Antibody Fv design against a Mycoplasma Smr/MutS family protein

Target sequence: MIYSIDLHGFSVEEATSRILLALQYAEEQDYDYLDIITGHGTGAMKVTVENLLNEENYDYSIIRDGCYRVLIYGTFR

Starting Fv, numbered sequentially along each chain: VH: QVQLQQWGAGLLKPSETLSLTCAVYGVSSSRYYSYWIRQPPGKGLEWIGEIDHSGTTEYNPSLKSRVTISVDTSKNQFSLKLSSVTAADTAVYYCARNPMWKPGSPSPPKLIWGQGTMVTVSS VL: DIQMTQSPSSLSASVGDRVTITCRASQSISKKLNWYQQKPGKAPKLLIYAASSLYSGVPSRFSGSGSGTDFTLTISSLQPEDFATYYCQQYLYIPVTFGQGTKLEIK

This is the structural model for those sequences.
């Protein structure tokens, strides 16, 4: 079960808040994944997403350009 | 204790469809990845794709047009179909399973592999 | 796709030697790297996950290090049962990709 958020048009600060709320929501609602859509040409946003996920110690995959699949239930692949 | 057993036809003619099944025995996590990986004789490992417990798939783009991975949760099985085979598809095919777990769980994941199936496509 | 390049492609070493195998990713994969051991006719066996975490049941002579693009597998004192081919594997990007392998032979 995949929860998805789209960060097009968000500032870095807005995105940080939205991601943290989305992670909490996905965990509370027992989702398997959170998909974070950043878009193709947003290098600063991609760095922000990656830094946040790493700081919060979440496992994730980049399933295509501009799409981060965060594992709510962690594992190694 | 979880174990995987795989089966399917090991000798195919060009243009046929490869079909392999992997059965999972024992009780494991309700959340998991199931994988297919192949290895041509004397060569390295190639990830074919994966399917999770809910049927969500990801495929190697190099194979995506010819590959289907399916799960049958009622039989605790998952399968691989690869259409339009050629000699380049000759390989040992492995199934594998890895459970998911919440952070902080005391049980580490246990990656389990099937025994492998040699698939030969005649030239 | 992420290219995983291992060095060396093969090596010979003696029992008791310290062995180092390297793996380089074509772009950063953070710490999303596994090391596998494979013996002829057998499925691969996971040794190290997340670049440096020792998998359950694997002897402590095996260790991994690295982050980003450069990774190392070390066997601190080679044992006769360590004859095998070793593969690195990244799992940050889809498709998942493996290195070409390093064949370890005992002299």
């Amino acid at each position: 079960m995949i929860y998805s958020i789209d960060l097009h048009g968000f500032s870095v600060e807005e995105a940080t808040s939205r991601i943290l709320l989305a992670l909490q929501y996905a965990e509370e609602q027992d989702y398997d994944y959170l998909d974070i859509i950043t878009g193709h040409g947003t290098g600063a946003m991609k760095v922000t997403v990656e830094n946040l996920l790493n700081e919060e110690n979440y496992d994730y995959s980049i399933i295509r350009d501009g799409c981060y699949r965060v594992l709510i239930y962690g594992t190694f692949r | 204790q979880v174990q995987l057993q795989q089966w399917g036809a090991g000798l195919l003619k060009p243009s046929e469809t490869l079909s392999l099944t992997c059965a999972v025995y024992g009780v494991s996590s309700s959340r998991y990845y199931s994988y297919w990986i192949r290895q041509p004789p004397g060569k390295g490992l190639e990830w074919i794709g994966e399917i999770d417990h809910s049927g969500t798939t990801e495929y190697n783009p190099s194979l995506k047009s010819r590959v289907t991975i399916s799960v049958d949760t009622s039989k605790n099985q998952f399968s691989l179909k690869l259409s339009s085979v050629t000699a380049a598809d000759t390989a040992v095919y492995y199934c594998a399973r890895n459970p998911m777990w919440k952070p902080g769980s005391p049980s580490p994941p246990k990656l389990i592999w099937g025994q492998g199936t040699m698939v030969t496509v005649s030239s | 796709d992420i290219q995983m390049t291992q060095s060396p492609s093969s090596l010979s070493a003696s029992v008791g030697d310290r062995v180092t195998i390297t793996c380089r990713a074509s772009q950063s994969i953070s710490k999303k790297l596994n090391w596998y051991q494979q013996k002829p006719g057998k499925a691969p066996k996971l040794l190290i996950y997340a670049a440096s975490s020792l998998y359950s049941g694997v002897p402590s002579r095996f260790s991994g290090s690295g982050s980003g693009t450069d990774f190392t597998l070390t066997i601190s004192s080679l044992q006769p049962e360590d004859f095998a081919t070793y593969y690195c594997q990244q799992y940050l990007y889809i498709p998942v990709t493996f290195g070409q392998g390093t064949k370890l032979e005992i002299k």

All structures and binding effects described here are computed predictions, and none has been measured.

1. Light-chain K32Y lowers predicted affinity, and the starting design remains the parent. Lys32, in CDR-L1, forms a salt bridge with target Asp59. Tyrosine removes the positive charge and replaces a flexible chain with a bulky ring, either of which could matter. The candidate has no reliably modelled binding mode, so what the ring would touch is unknown.

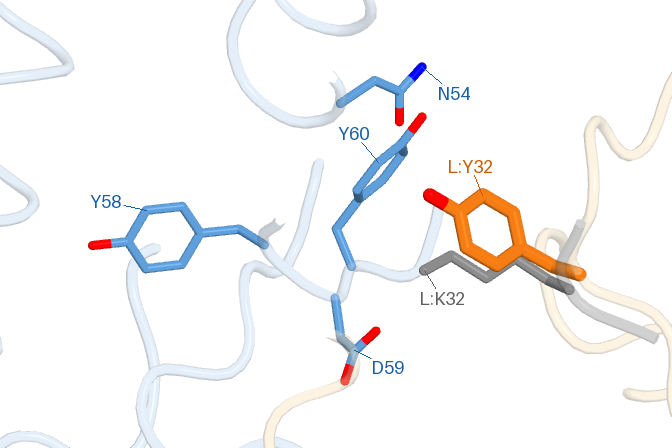
Light-chain K32Y overlaid on the parent's pose near target Asn54, Tyr58, Asp59 and Tyr60, with the old side chain in gray, the new one in orange and target residues in blue. Here and below, any dashes link polar atoms that lie close in one sampled model; the description keeps to bonds found in a majority of the models.

2. With light-chain K32Q, predicted affinity is essentially unchanged, and the parent stays. The salt bridge to target Asp59 gives way to a hydrogen bond from Gln32 to the backbone of target Tyr60. The charge therefore seems dispensable, provided a flexible polar side chain can find another partner.

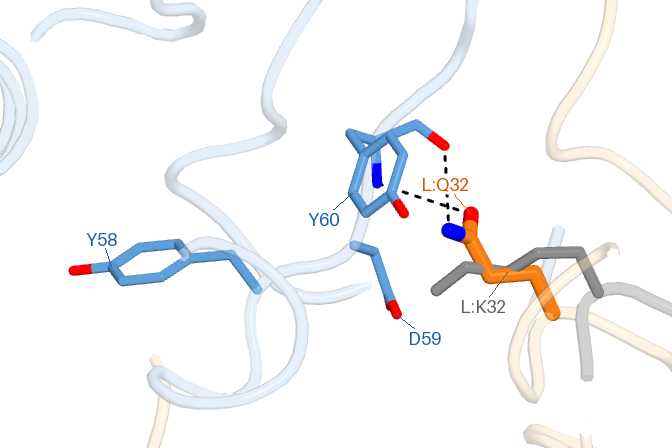
Light-chain K32Q with target Tyr58, Asp59 and Tyr60.

3. Light-chain L92E is expected to hurt binding and is dropped. Leu92, in CDR-L3, rests against target Tyr60 and Ile62, and its backbone hydrogen-bonds to that of Ile62, as neighboring strands do in a sheet. The glutamate candidate cannot be placed on the target with confidence. A likely cause is the cost of taking a carboxylate out of water and setting it on a hydrophobic patch.

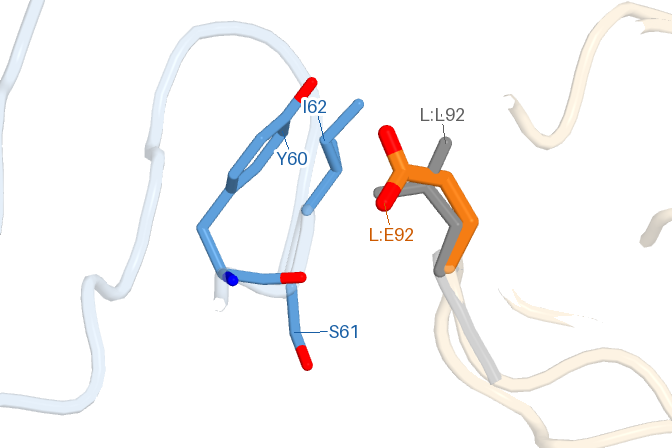
Light-chain L92E overlaid on the parent's pose beside target Tyr60, Ser61 and Ile62.

4. Light-chain K32P makes predicted affinity fall sharply, so the parent is kept. The lysine that pairs with target Asp59 is gone, and the model settles on no dependable complex. Since glutamine is tolerated here, lost charge is probably not the whole explanation. Proline has no polar side chain or backbone NH, and its ring may distort CDR-L1.

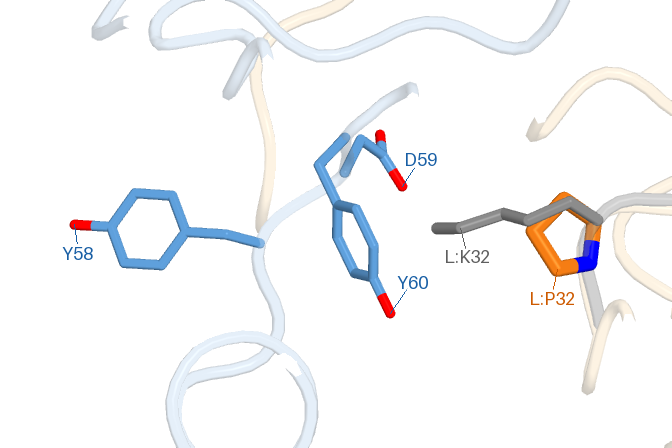
Light-chain K32P overlaid on the parent's pose near target Tyr58, Asp59 and Tyr60.

5. Heavy-chain P99A and light-chain L92F together reduce predicted affinity, and neither is retained. In the parent, the backbone of heavy-chain Pro99 in CDR-H3 hydrogen-bonds to target Thr75, while light-chain Leu92 covers target Tyr60 and Ile62. Alanine could loosen the loop, and phenylalanine needs more room than leucine. The candidate's placement is too uncertain to show new contacts, and the effects of the mutations cannot be separated.

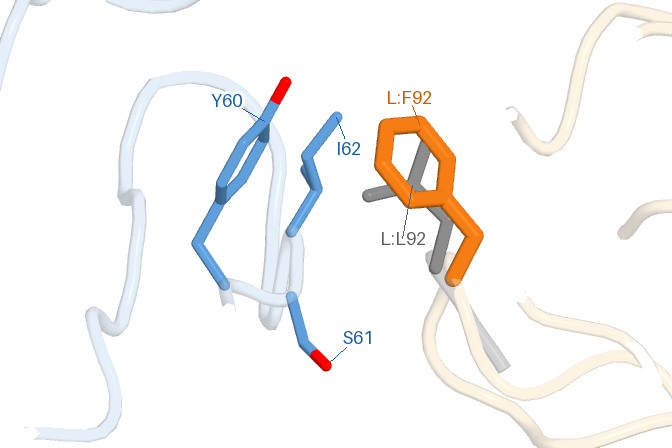
Light-chain L92F with target Tyr60, Ser61 and Ile62.

6. Combining heavy-chain E50S with light-chain Y49M and L92F leaves predicted affinity about level, so the parent stands. Heavy-chain position 50, in CDR-H2, loses its salt bridge to target Arg77. Light-chain Met49, in the framework, lies against target Phe76 as the tyrosine does, and Phe92 preserves the leucine's contacts with target Tyr60 and Ile62. Elsewhere in the heavy chain, Tyr33 gains a hydrogen bond to target Arg77 and Tyr35 gains one to the backbone of target Phe76, while Glu58 leaves target Ile63. Gains and losses may cancel, so the individual mutations need not be neutral.

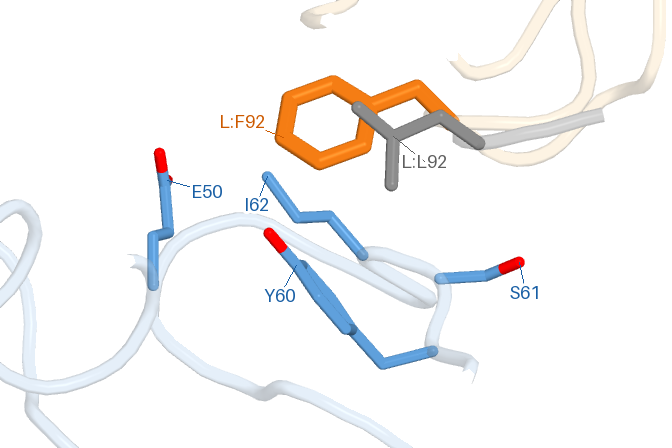
Light-chain L92F with target Glu50, Tyr60, Ser61 and Ile62.

7. Predicted affinity rises with heavy-chain T56I, and this candidate becomes the parent. Thr56, in CDR-H2, only grazes target Ile2 and Arg69. Isoleucine sits against Ile2 and Tyr33, both on target strands, and nearby heavy-chain His53 gains a close contact with target Asp32. Isoleucine keeps threonine's branched shape but is larger and nonpolar, so it probably helps by covering hydrophobic surface that was left underused.

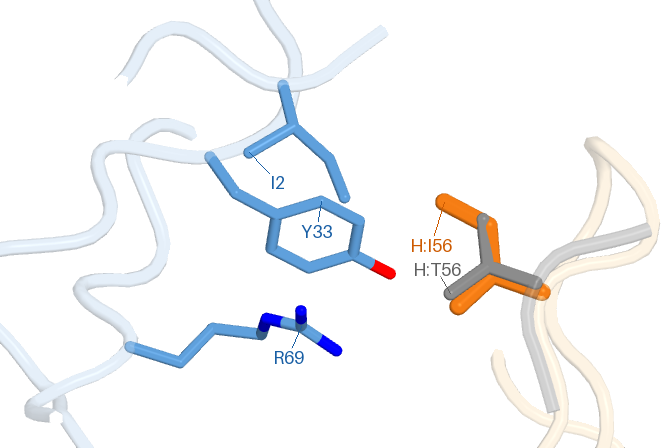
Heavy-chain T56I with target Ile2, Tyr33 and Arg69.

8. Heavy-chain N98L makes little difference to predicted affinity and is not adopted. Asn98, in CDR-H3, hydrogen-bonds to target Thr75 and the backbone of target Phe76. Leucine cannot make these bonds but lies against both residues. Heavy-chain Pro99 also loses its bond to target Thr75, and heavy-chain Leu111 loses touch with target Phe76. Nonpolar contact from a side chain of similar size appears to make up for the losses.

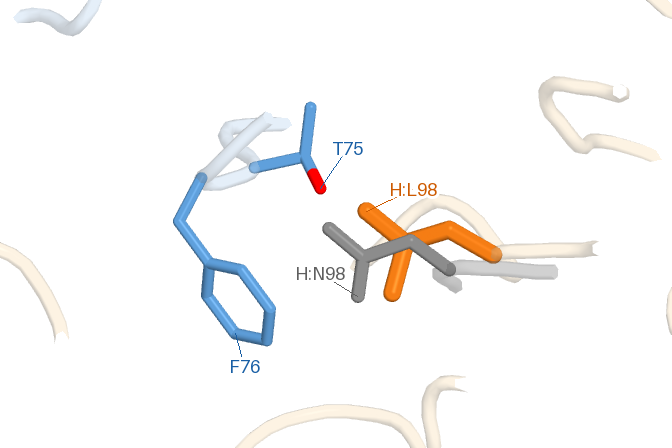
Heavy-chain N98L with target Thr75 and Phe76.

9. Heavy-chain W101Y plus light-chain S30Y is expected to help binding greatly, and both mutations pass into the new parent. In CDR-H3, Tyr101 keeps the backbone hydrogen bond to target Gly74 but gives up the tryptophan's packing with Gly74 and Thr75. In CDR-L1, Ser30 hardly reaches target Asn54, whereas Tyr30 lies against the helical target residues Glu50 and Asn54 and hydrogen-bonds to Glu50. A long ring tipped with a hydroxyl suits such a polar surface. Extending the interface onto the helix is a plausible source of the gain, though neither mutation is tested alone.

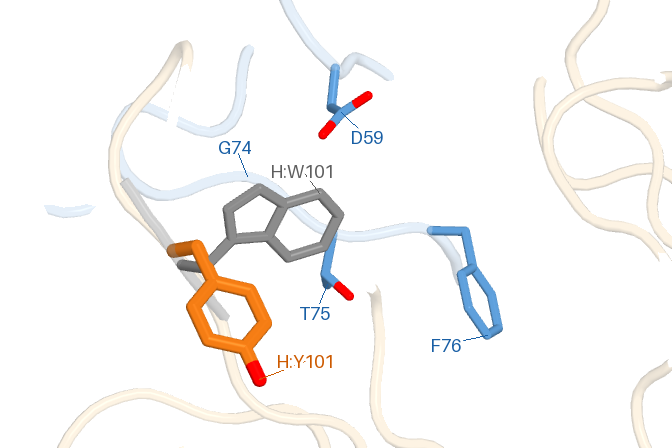
Heavy-chain W101Y with target Asp59, Gly74, Thr75 and Phe76.

10. Heavy-chain N98L with light-chain Y91R and L92F brings a steep fall in predicted affinity, and the parent is unchanged. Light-chain Tyr91, in CDR-L3, lies against target Phe76 and Arg77. Arg91 gains a backbone hydrogen bond to target Ser61, but it loses Phe76 and puts a positive charge next to Arg77, which may repel it. Heavy-chain Leu98 again trades hydrogen bonds for nonpolar contact, and light-chain Phe92 keeps the leucine's partners. Also lost are the contacts of heavy-chain Glu58 with target Ile63, heavy-chain Pro99 with target Thr75, and light-chain Gln89 with the target Arg77 backbone. No single mutation can be blamed from this candidate.

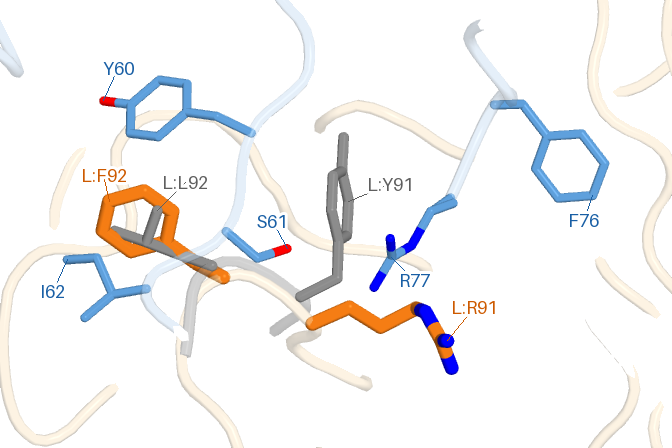
Light-chain L92F and Y91R with target Tyr60, Ser61, Ile62, Phe76 and Arg77.

11. Light-chain L92F on its own is expected to hurt binding badly, so Leu92 stays. Phenylalanine still touches target Tyr60 and Ile62 and keeps the backbone hydrogen bond, so the contacts do not explain the loss. The rigid ring may fit less comfortably, although its presence in the neutral candidate 6 suggests that any such cost depends on the surrounding residues. This mutation could account for much of the fall in candidate 10, which weakens the case against Arg91.

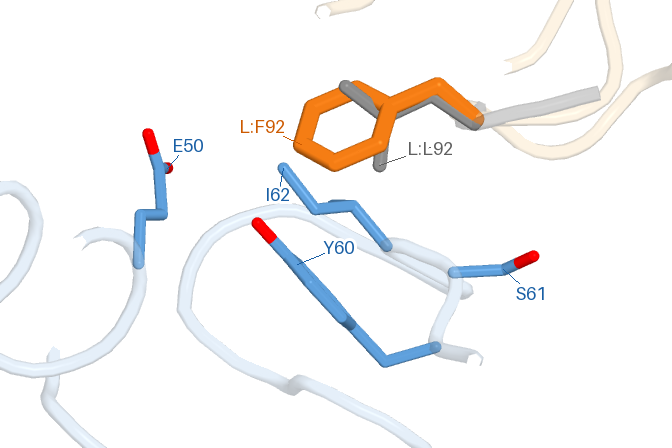
Light-chain L92F with target Glu50, Tyr60, Ser61 and Ile62.

12. When heavy-chain N98A is paired with light-chain K32L, predicted affinity falls a long way, and both are discarded. In this parent, heavy-chain Asn98 hydrogen-bonds to target Thr75 and Phe76, and light-chain Lys32 leans on target Tyr60. The candidate yields no trustworthy binding geometry. Alanine offers neither asparagine's polar group nor the bulk of the leucine tolerated at position 98, while Leu32 lacks the polar tip shared by lysine and glutamine. Either mutation, or both, could be responsible.

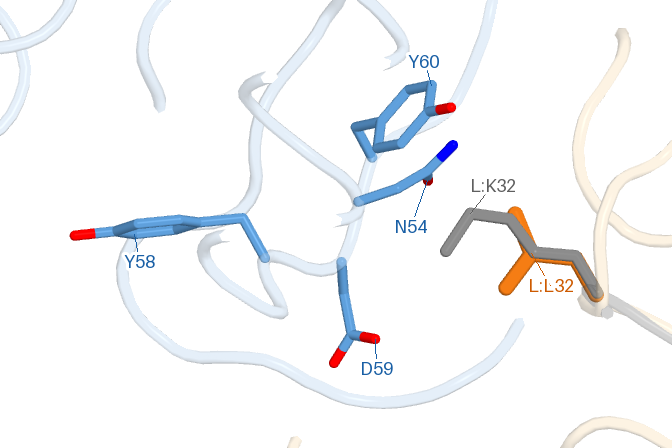
Light-chain K32L overlaid on the parent's pose near target Asn54, Tyr58, Asp59 and Tyr60.

13. Heavy-chain Y33F and L111T, together with light-chain L92N, lower predicted affinity markedly, leaving the parent in place. Heavy-chain Phe33, in CDR-H1, keeps target Tyr33 and Leu71 but exchanges Thr75 and Arg77 for Phe76. Heavy-chain Thr111, in CDR-H3, loses the leucine's contact with target Phe76 and only brushes Arg77. Light-chain Asn92 retains the backbone bond to target Ile62 but no longer covers Tyr60 and Ile62. Heavy-chain Asn98 also loses its hydrogen bonds. New contacts from heavy-chain Met100 to target Leu71 and from light-chain Lys32 to target Asp59 and Tyr60 evidently do not compensate. Reduced hydrophobic burial is a reasonable explanation, but no mutation is isolated.

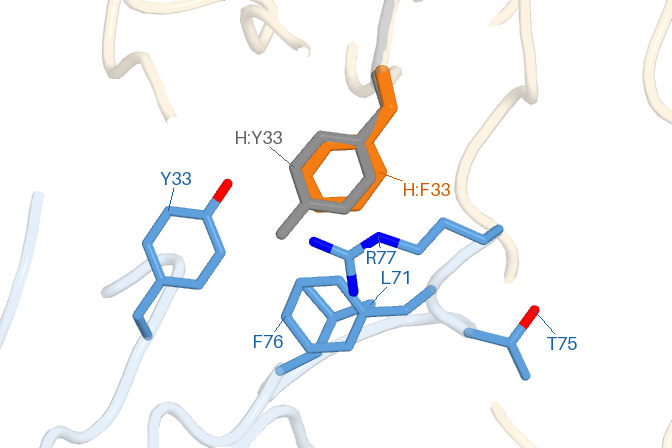
Heavy-chain Y33F with target Tyr33, Leu71, Thr75, Phe76 and Arg77.

14. Predicted affinity holds steady with heavy-chain E58M, which is not carried forward. Glu58, in CDR-H2, touches target Ile63 and forms a salt bridge with target Arg69. Methionine keeps only the Ile63 contact, and heavy-chain His53 loses its packing with target Asp32. The salt bridge apparently adds little that a nonpolar side chain cannot replace, perhaps because water competes for both charges.

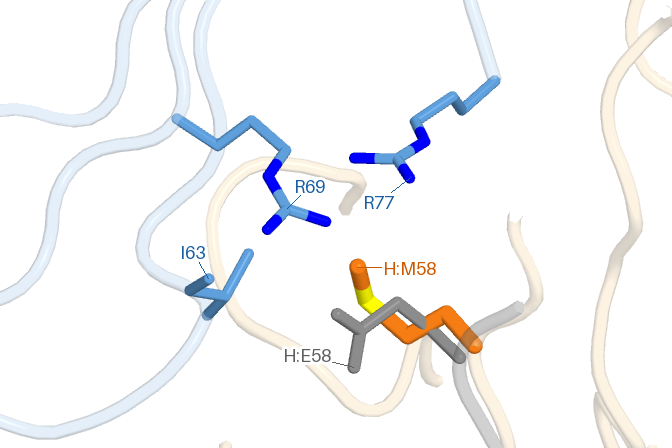
Heavy-chain E58M with target Ile63, Arg69 and Arg77.

15. Heavy-chain Y33V and E58L with light-chain V96Q raise predicted affinity, and all three enter the parent. Heavy-chain Val33 gives up the tyrosine's contacts with target Tyr33, Leu71, Thr75 and Arg77. Heavy-chain Leu58 keeps target Ile63 without the Arg69 salt bridge. Light-chain Gln96, in CDR-L3, makes no lasting target contact, where valine just reaches Arg77. The gains lie elsewhere, as heavy-chain Tyr101 now rests against target Arg77 and hydrogen-bonds to its backbone. Heavy-chain Glu50 loses its salt bridge to Arg77, and heavy-chain Asn98 swaps its hydrogen bonds for packing with target Thr75. Removing the ring at position 33 may let the end of the target chain settle differently against CDR-H3, but the credit belongs to the combination.

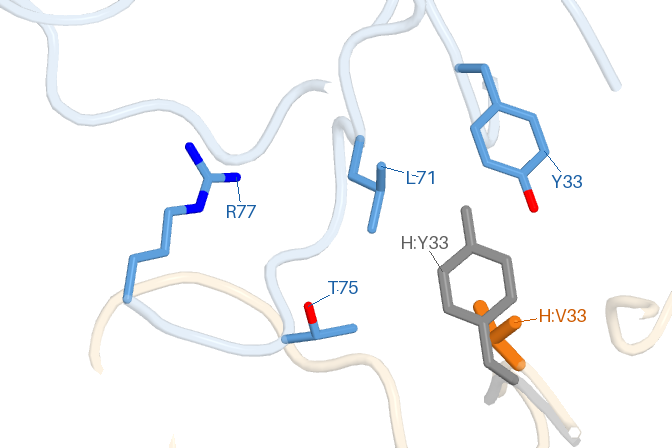
Heavy-chain Y33V with target Tyr33, Leu71, Thr75 and Arg77.

16. Heavy-chain P103Q with light-chain Y30T is expected to hurt binding, and the parent is retained. Heavy-chain Pro103, in CDR-H3, only skims target Arg77, while glutamine reaches target Asn57 and Tyr58 and hydrogen-bonds to the Asn57 backbone. Light-chain Thr30 loses the tyrosine's hydrogen bond and packing on the target helix, leaving faint contact with Glu50 and Tyr60. Light-chain Lys32 loses a bond to the target Tyr58 backbone, and target Phe76 loses light-chain Asn34 and Tyr91 while gaining Leu46. The result agrees with candidate 9 in favoring Tyr30, though losing the proline's rigidity may also contribute.

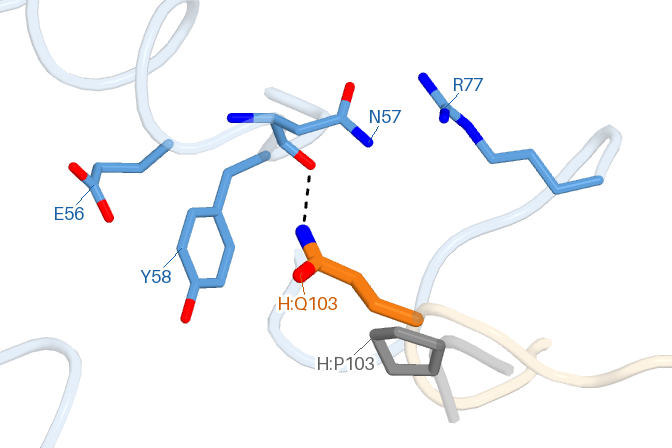
Heavy-chain P103Q with target Glu56, Asn57, Tyr58 and Arg77.

The best design is candidate 15, which carries heavy-chain Y33V, T56I, E58L and W101Y and light-chain S30Y and V96Q. Its predicted affinity is far above that of the starting design, and its interface is modelled with confidence.

Final sequence: VH: QVQLQQWGAGLLKPSETLSLTCAVYGVSSSRYVSYWIRQPPGKGLEWIGEIDHSGITLYNPSLKSRVTISVDTSKNQFSLKLSSVTAADTAVYYCARNPMYKPGSPSPPKLIWGQGTMVTVSS VL: DIQMTQSPSSLSASVGDRVTITCRASQSIYKKLNWYQQKPGKAPKLLIYAASSLYSGVPSRFSGSGSGTDFTLTISSLQPEDFATYYCQQYLYIPQTFGQGTKLEIK

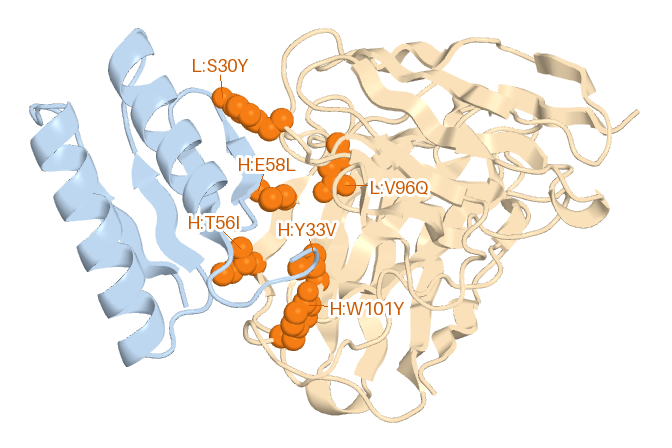
The final complex, with the target in pale blue, the Fv in pale orange and side chains that differ from the start as orange spheres.

Against this target, the predictions favor aliphatic side chains on the exposed strands: heavy-chain Ile56 on target Ile2 and Tyr33, and light-chain Leu92 on target Tyr60 and Ile62, where light-chain residues 92 and 94 also pair with the Ile62 backbone. Heavy-chain position 58, over target Ile63, accepts a nonpolar residue. Light-chain Tyr30 suits the target helix at Glu50 and Asn54, and light-chain position 32 prefers a flexible polar residue such as lysine or glutamine.

The target's terminal stretch, Tyr73 to Arg77, is held by heavy-chain Asn98, Met100 and Tyr101, with light-chain Asn34, Tyr49 and Tyr91 around target Phe76. Position 98 tolerates leucine, and a small residue at heavy-chain position 33 works in combination. Heavy-chain Arg31 and His53 complement the acidic target loop at Asp30 and Asp32, although neither is varied. The salt bridges to target Asp59, Arg69 and Arg77 appear replaceable.

The predictions argue against tyrosine or proline at light-chain position 32 and against glutamate or, in most settings, phenylalanine at light-chain position 92. With less certainty, because these changes come only in combinations, they also disfavor shortening light-chain Tyr30, stripping hydrophobic contacts from target Phe76, and placing a positive charge beside target Arg77.